Mutations in a minibinder designed against an archaeal DUF5655 domain-containing protein

Target sequence: MEWVKNPTLLPLWDRLRVIAKEHEGALDLLRDDPGYYKLVRKRSGSQFDPFLAICIQRQHVSLYLTPLYRHPHLTSEMPAVLRTHKTGKCTLRFFAEDDAAIEHVGALLQNSLMAWVEAGLIR

Starting minibinder: SEIEEEFEKLSAEELIAEIRRLIREFLRAKARGDKRRAFRVLKAIVAGLKVLVRGGFEKEAGDLAYELQWLDDDDMVTEYVWFLLAPDN

A model of the two together, with the target as the first chain:
């Protein structure tokens, strides 16, 4: 399948992907194709245990972050500039590579990993 | 659920075919802007995926779910499918 639905979003997608790769040591890389990046729980071998995915959509890049659903403090503790990007239970949307909110994504991912460590889902 | 019980009566091939029919119905409902029907059909698709996984066909269910996620222009499918298939995460 062609996941580069909008080629102008590739630089934004790659910037978010590079941030996520800094945190992938505790997880398993399931997919890393142009426009589709996915990390799953380590040793699950299952695409049904996602930690995150970063996907190019037609007009935005979506960061799907599963820990947001069960760990509401992740939402309440993130900076307001980033929180306004949350459009669903697990989804943040990004539109521009020069968005100042992106500087806070690394900390969000680190805090999300810690939530899973504390919940016993990873080590 | 009653729909999962009905799906459990199908062979894997029959269930995969039914899920593909439901995907087409989902796309038609989305194209019409019929969000209520799209959501109901999506619930049925997820029920079928769950039965397929329980039957030992996780790869096939994964391939169908991946296709569905590719179709998801408004993020609806990814959030709903992931939550329903892995509710403990």
């Amino acid at each position: 399948m062609e996941w580069v639905k909008n080629p102008t979003l590739l630089p934004l997608w790659d910037r978010l992907r590079v941030i996520a790769k800094e945190h992938e040591g505790a997880l398993d890389l399931l997919r890393d194709d142009p426009g589709y990046y996915k990390l799953v729980r380590k040793r699950s071998g299952s695409q049904f245990d996602p930690f995150l995915a970063i996907c190019i959509q037609r007009q935005h890049v979506s960061l799907y972050l599963t820990p947001l659903y069960r760990h509401p403090h992740l939402t309440s503790e993130m900076p307001a500039v980033l929180r306004t990007h949350k459009t669903g239970k697990c989804t943040l949307r990004f539109f521009a590579e020069d968005d100042a909110a992106i500087e806070h994504v690394g900390a969000l991912l680190q805090n999300s990993l810690m939530a899973w460590v504390e919940a016993g889902l990873i080590r | 659920s009653e729909i999962e019980e009905e799906f459990e009566k199908l062979s894997a091939e029959e269930l995969i075919a039914e899920i593909r029919r439901l995907i087409r119905e989902f796309l038609r409902a989305k194209a019409r802007g019929d969000k209520r029907r799209a959501f109901r059909v999506l619930k049925a698709i997820v029920a079928g995926l769950k039965v397929l996984v329980r039957g030992g066909f996780e790869k096939e269910a994964g391939d169908l779910a991946y296709e569905l996620q590719w179709l998801d222009d408004d993020d609806m499918v990814t959030e709903y499918v992931w939550f329903l298939l892995a509710p403990d995460n």

All structures here are predictions, and every binding outcome is inferred from them, not measured.

1. Tyr66Glu changes a residue in binder helix 4 that packs against target Met1, Trp3, Arg31 and Tyr36 and hydrogen-bonds to Trp3. The variant is predicted to bind more tightly than the starting design and becomes the reference. Glu66 forms a salt bridge with target Arg31 and rests against Gln47. A smaller, polar side chain probably suits this spot beside an arginine better than an aromatic ring does.

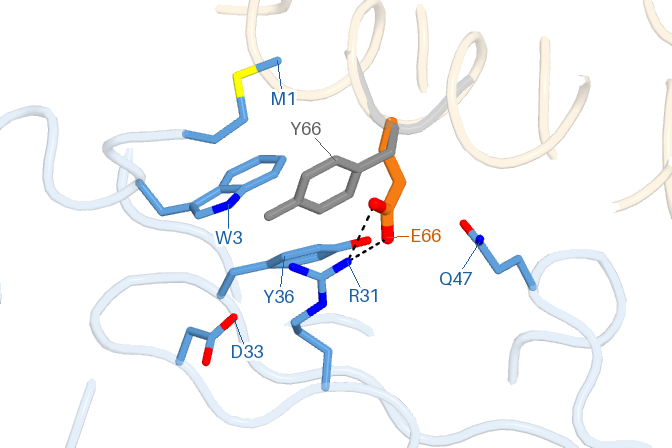
Tyr66Glu near target Trp3, Arg31, Tyr36 and Gln47, with the old side chain gray, the new one orange and target residues blue. These views use one predicted model apiece and draw its polar contacts as dashes; some don't hold up in repeat predictions, and the text doesn't count them.

2. Glu79Leu + Leu85Asn + Asn89His alters helix 5 and the binder's tail. Glu79 hydrogen-bonds to the target backbone at Lys89, Cys90 and Thr91, Leu85 lies against target Phe48, and Asn89 against target Trp116. A large predicted loss leaves the reference in place. Asn85 reaches target Tyr69 and Arg70, but Leu79 and His89 make no lasting contact. Losing the glutamate's hydrogen bonds is a plausible cause, though it is not isolated here.

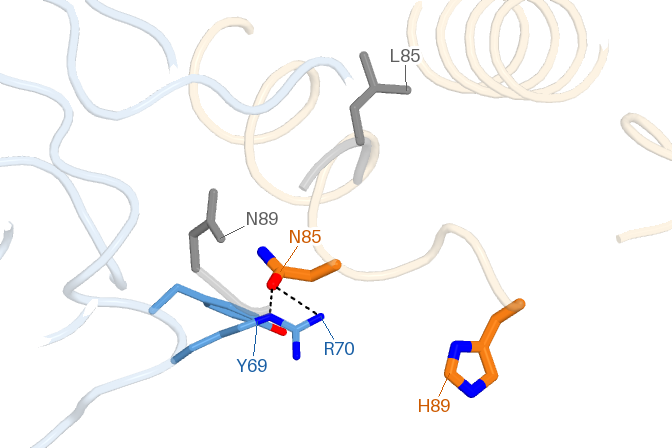
Asn89His and Leu85Asn with target Tyr69 and Arg70, the old binder superposed on the new pose.

3. Leu85Met exchanges the helix 5 side chain lying against target Phe48. Predicted binding is essentially unchanged, and leucine stays. Methionine meets the same ring, suggesting that either hydrophobic side chain can cover it.

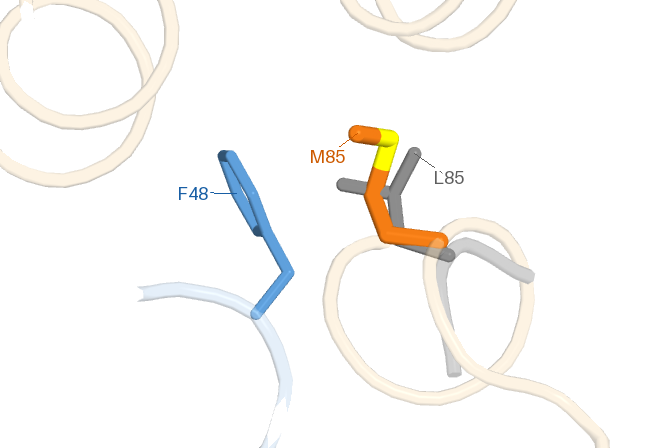
Leu85Met beside target Phe48.

4. Glu58Arg + Asp75Ala + Glu79Leu replaces three acidic binder residues. Glu58, in helix 4, hydrogen-bonds to target Ser46 and touches Phe48. Asp75, in helix 5, hydrogen-bonds to target His60, Ser62 and Tyr64 and pairs with Arg93, while Glu79 holds the target backbone around Cys90. The variant is predicted to bind far more weakly and is discarded. No reliable complex emerges, perhaps because alanine and leucine cannot replace the carboxylates' bonds, although the mutations cannot be judged separately.

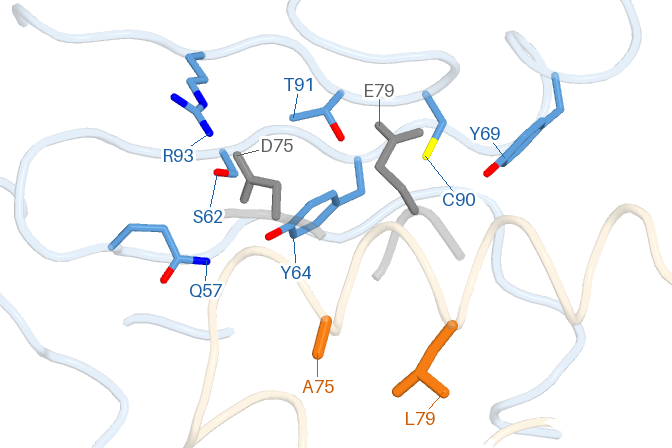
Glu79Leu and Asp75Ala superposed on the earlier design's pose, with target Ser62, Tyr64, Cys90, Thr91 and Arg93.

5. In Leu71Tyr + Asp72Leu + Phe83Leu, the first two mutations fall at the end of helix 4, where Leu71 has no consistent target partner and Asp72 grazes target Lys5 and Gln57. Phe83, in helix 5, contacts target Tyr69. The predicted effect is negative, so the reference stands. Tyr71 finds no partner, Leu72 bonds to target Lys5 through its backbone, and Leu83 meets target Tyr69 and Lys89. Neighboring binder Asp73 loses its salt bridge to Lys5, which may contribute.

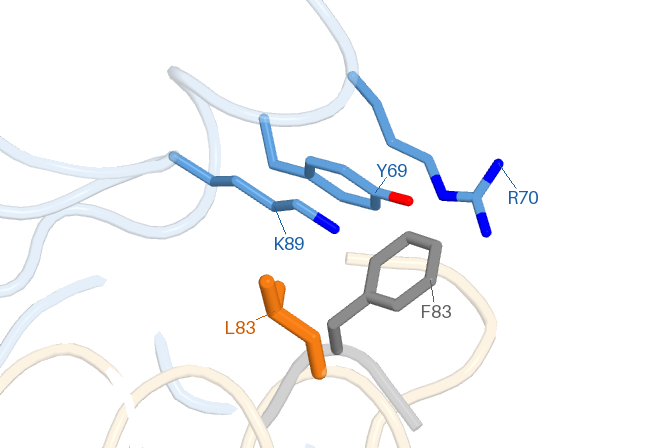
Phe83Leu with target Tyr69, Arg70 and Lys89.

6. Ala65Glu places a charge at a helix 4 position that only brushes target Phe48. The predicted effect is neutral, and alanine is kept. Glu65 forms a salt bridge with target Lys38, whose benefit may be offset by the cost of stripping water from both charges.

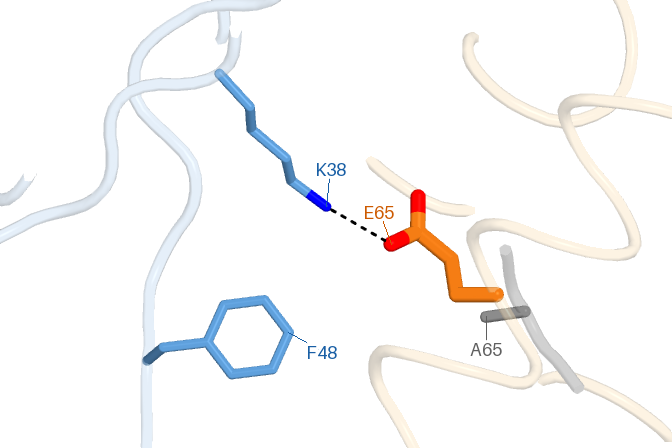
Ala65Glu with target Lys38 and Phe48.

7. Glu79Phe changes only the glutamate that hydrogen-bonds to the target backbone from Lys89 to Thr91. The result is a large predicted loss, and Glu79 is retained. The model can no longer place the binder with confidence. A bulky ring probably fits poorly here and leaves the target's backbone groups without a hydrogen-bonding partner.

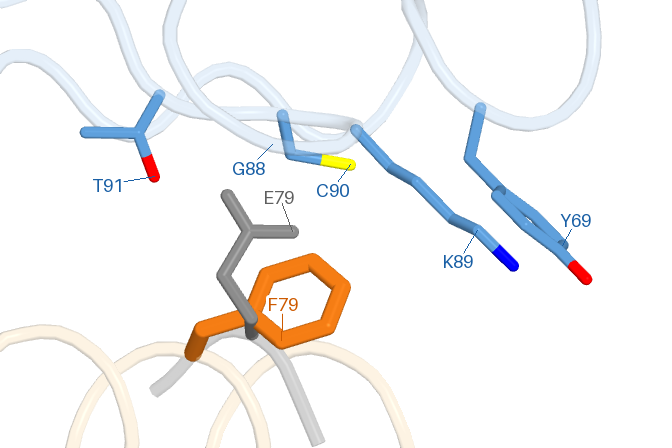
Glu79Phe with target Tyr69, Gly88, Lys89, Cys90 and Thr91.

8. Glu66Asn + Trp70Phe + Asn89Gln touches helix 4 and the tail. Glu66 pairs with target Arg31, Trp70 covers target Met1, Trp3 and Lys5 and hydrogen-bonds to the Glu2 backbone, and Asn89 leans on target Trp116. A predicted gain makes this variant the reference. Asn66 contacts target Trp3 and hydrogen-bonds to Tyr36, Phe70 still covers the target's N-terminus, and Gln89 makes only glancing contacts. The smaller ring may fit better, but the contacts single out no mutation.

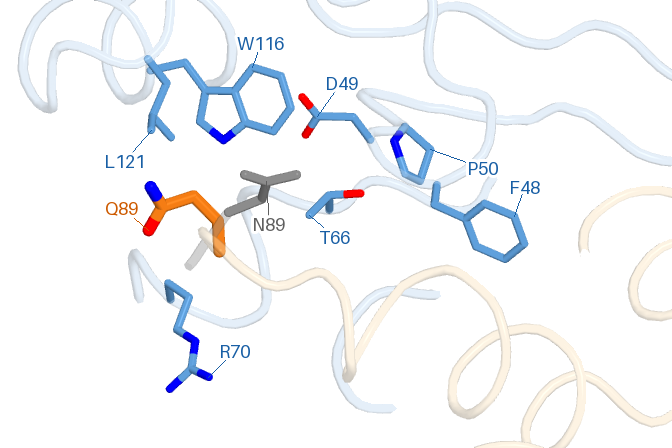
Asn89Gln with target Asp49, Thr66, Arg70, Trp116 and Leu121.

9. Lys59Thr + Asp75Ala + Trp82Leu involves Lys59 in helix 4, which skims target Gln47, and two helix 5 residues. Asp75 bonds to target His60, Ser62, Tyr64 and Arg93, and Trp82 lies against target Gln47 and Phe48. Predicted binding is much weaker, and the variant is dropped. Its docking is uncertain. As in variant 4, the loss of Asp75 is suspect, but removing the large tryptophan ring could matter too.

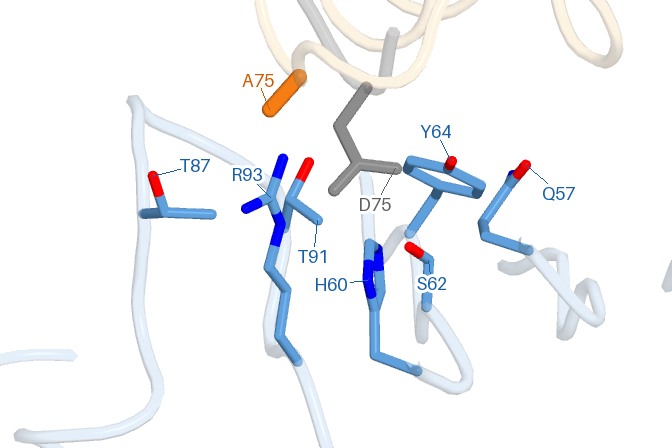
Asp75Ala with target His60, Ser62, Tyr64 and Arg93.

10. Glu79Tyr + Leu84Asp + Gln89Val replaces the glutamate bonded to the target's Lys89–Thr91 backbone, a helix 5 leucine against target Tyr69 and Lys89, and the lightly engaged last residue of the binder. The predicted effect is strongly negative, and none is carried forward. Tyr79 contacts target Tyr64, Thr66 and Cys90 without the former hydrogen bonds, Asp84 disengages, and Val89 remains peripheral. Packing apparently cannot replace the bonds at position 79, though a charge at 84 may add to the loss.

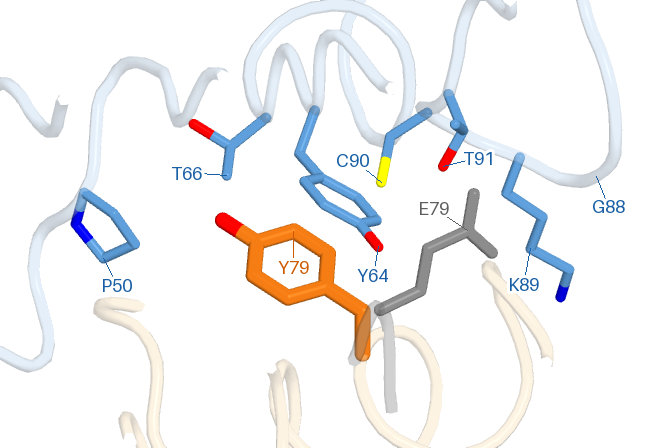
Glu79Tyr with target Tyr64, Thr66, Lys89, Cys90 and Thr91.

11. Asn66Glu restores glutamate where asparagine touches target Trp3 and hydrogen-bonds to Tyr36. There is no appreciable predicted change, so the reference keeps Asn66. The glutamate regains the salt bridge to target Arg31 and lies against Trp3 and Tyr36. The two polar arrangements seem about equivalent, so the gain in variant 8 more likely involves position 70 or 89.

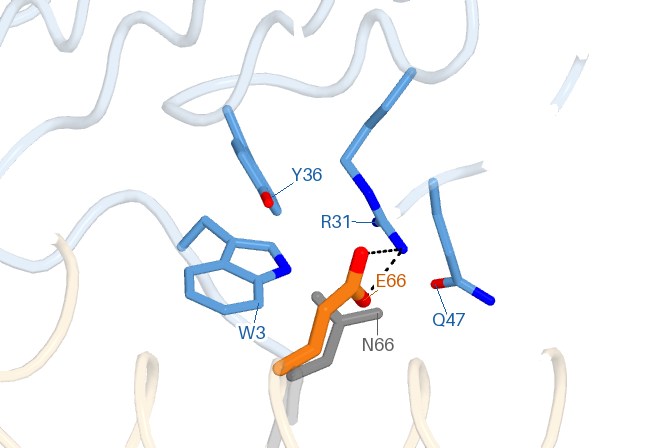
Asn66Glu with target Trp3, Arg31, Tyr36 and Gln47.

12. Thr78Gly removes a helix 5 side chain that rests on target Tyr64. The variant is predicted to bind about as well as the reference and is not adopted. Gly78 scarcely reaches the tyrosine, while binder Asp75 gains a hydrogen bond to target Gln57. The threonine's contact appears dispensable.

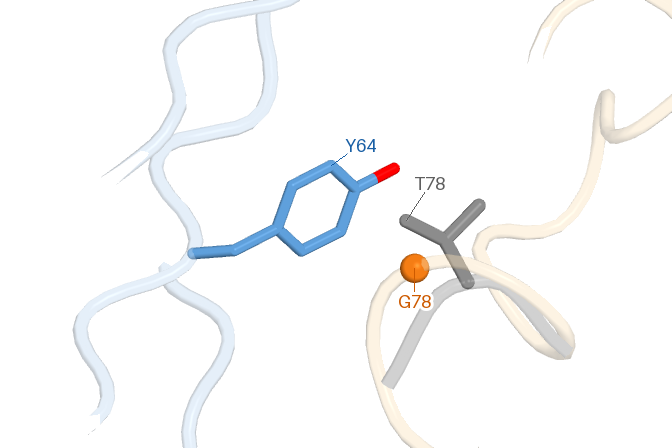
Thr78Gly beside target Tyr64.

13. Ala61Glu + Gly62Ser + Leu84Phe enlarges three binder residues. In helix 4, Ala61 sits against target Phe48 and Gly62 grazes Gln47 and Phe48, while Leu84 contacts target Tyr69 and Lys89. The predicted loss is large, and the reference is unchanged. The binder shifts, Glu61 hardly reaches Phe48, Ser62 and Phe84 lack stable contacts, and binder Glu58 loses its hydrogen bonds to target Ser46 and Gln47. Larger, polar residues may keep helix 4 from settling against this loop, though Phe84 could also be responsible.

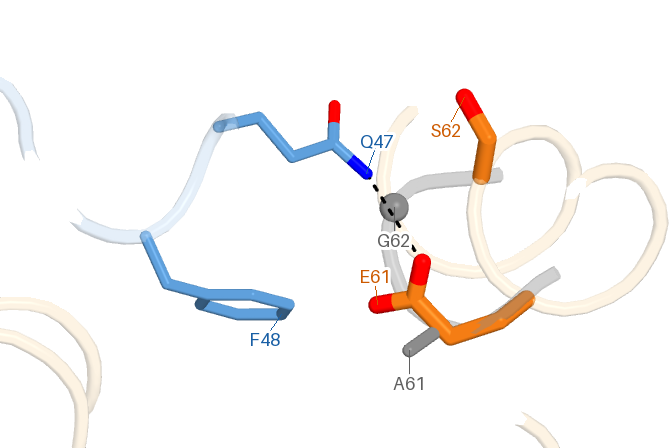
Gly62Ser and Ala61Glu with target Gln47 and Phe48.

14. Glu67Tyr + Asp75Gln + Ala86Ile changes a helix 4 contact with target Met1, the aspartate bonded to target His60, Ser62, Tyr64 and Arg93, and a tail residue that brushes target Phe48. This variant is predicted to bind much more weakly and is set aside. No dependable binding mode is found. Glutamine is polar but longer and uncharged, so the site may need a short carboxylate, although the other mutations confound this reading.

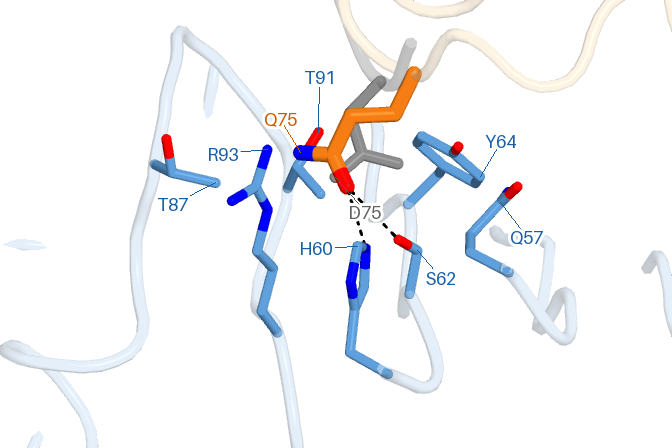
Asp75Gln with target His60, Ser62, Tyr64 and Arg93.

15. In Asn66Glu + Phe83Leu + Ala86Ser, Asn66 starts against target Trp3 and Tyr36, Phe83 among target Pro50, Leu52, Ala53, Tyr64, Thr66 and Cys90, and Ala86 at the edge of target Phe48. The predicted effect is positive, and the variant becomes the reference. Glu66 engages target Arg31 and Gln47, Leu83 settles against target Tyr69, Lys89 and Cys90, and Ser86 hydrogen-bonds to the Phe48 backbone. That bond may help secure the tail, since Asn66Glu alone is neutral and Phe83Leu also occurs in the predicted loss of variant 5, but serine is not tested alone.

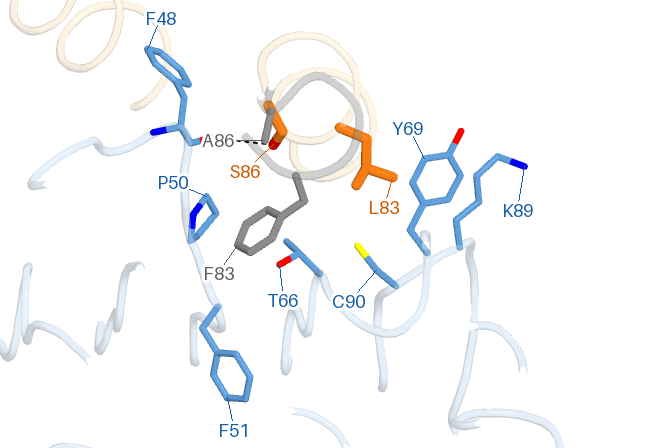
Phe83Leu and Ala86Ser with target Phe48, Pro50, Tyr69, Lys89 and Cys90.

16. Phe39Ala trims a helix 3 residue that has no persistent contact with the target. The variant is predicted to bind more tightly and replaces the reference. Ala39 makes no such contact either, so the interface does not explain the gain. An effect on the binder's own fold is possible.

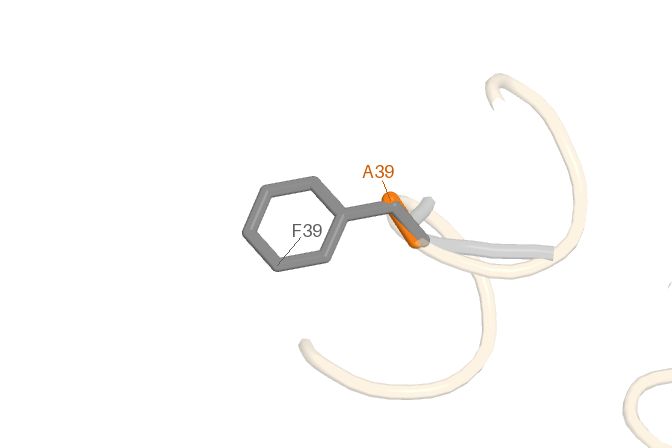
Phe39Ala, with no target residue close enough to be drawn.

Variant 16 is the best design overall, with a confidently modelled interface and a large predicted gain over the start. It carries Phe39Ala + Tyr66Glu + Trp70Phe + Phe83Leu + Ala86Ser + Asn89Gln.

Final minibinder: SEIEEEFEKLSAEELIAEIRRLIREFLRAKARGDKRRAARVLKAIVAGLKVLVRGGFEKEAGDLAEELQFLDDDDMVTEYVWLLLSPDQ

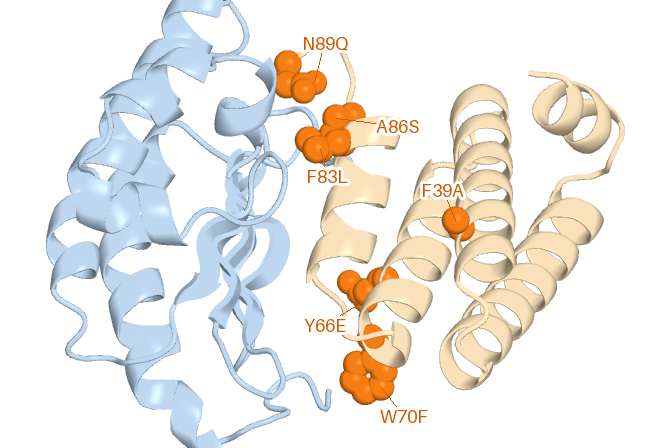
The final complex, with the target pale blue, the binder pale orange and side chains that differ from the start as orange spheres.

Against this target, the predictions favor two acidic anchors on binder helix 5: Glu79 for the target's Lys89–Thr91 backbone, and Asp75 for target His60, Ser62 and Arg93. Every variant replacing either shows a large predicted loss, although only position 79 is tested alone. Nearby, the favored design has Trp82 over target Pro50, Ala53 and Tyr64, and Leu83 against target Tyr69.

Around target Phe48, the predictions favor hydrophobic cover from binder Val53, Ala61 and leucine or methionine at 85, with Glu58 and Ser86 hydrogen-bonding to the same target loop. Toward the target's N-terminus, they favor glutamate or asparagine over tyrosine at binder position 66, and accommodate an aromatic ring at 70. Alanine is preferred to phenylalanine at 39, while a salt bridge from 65 brings no predicted benefit. The main things to avoid are hydrophobic or aromatic residues at 79 and, on less direct evidence, losing the charge at 75, enlarging 61 and 62, or replacing Leu84 with aspartate or phenylalanine.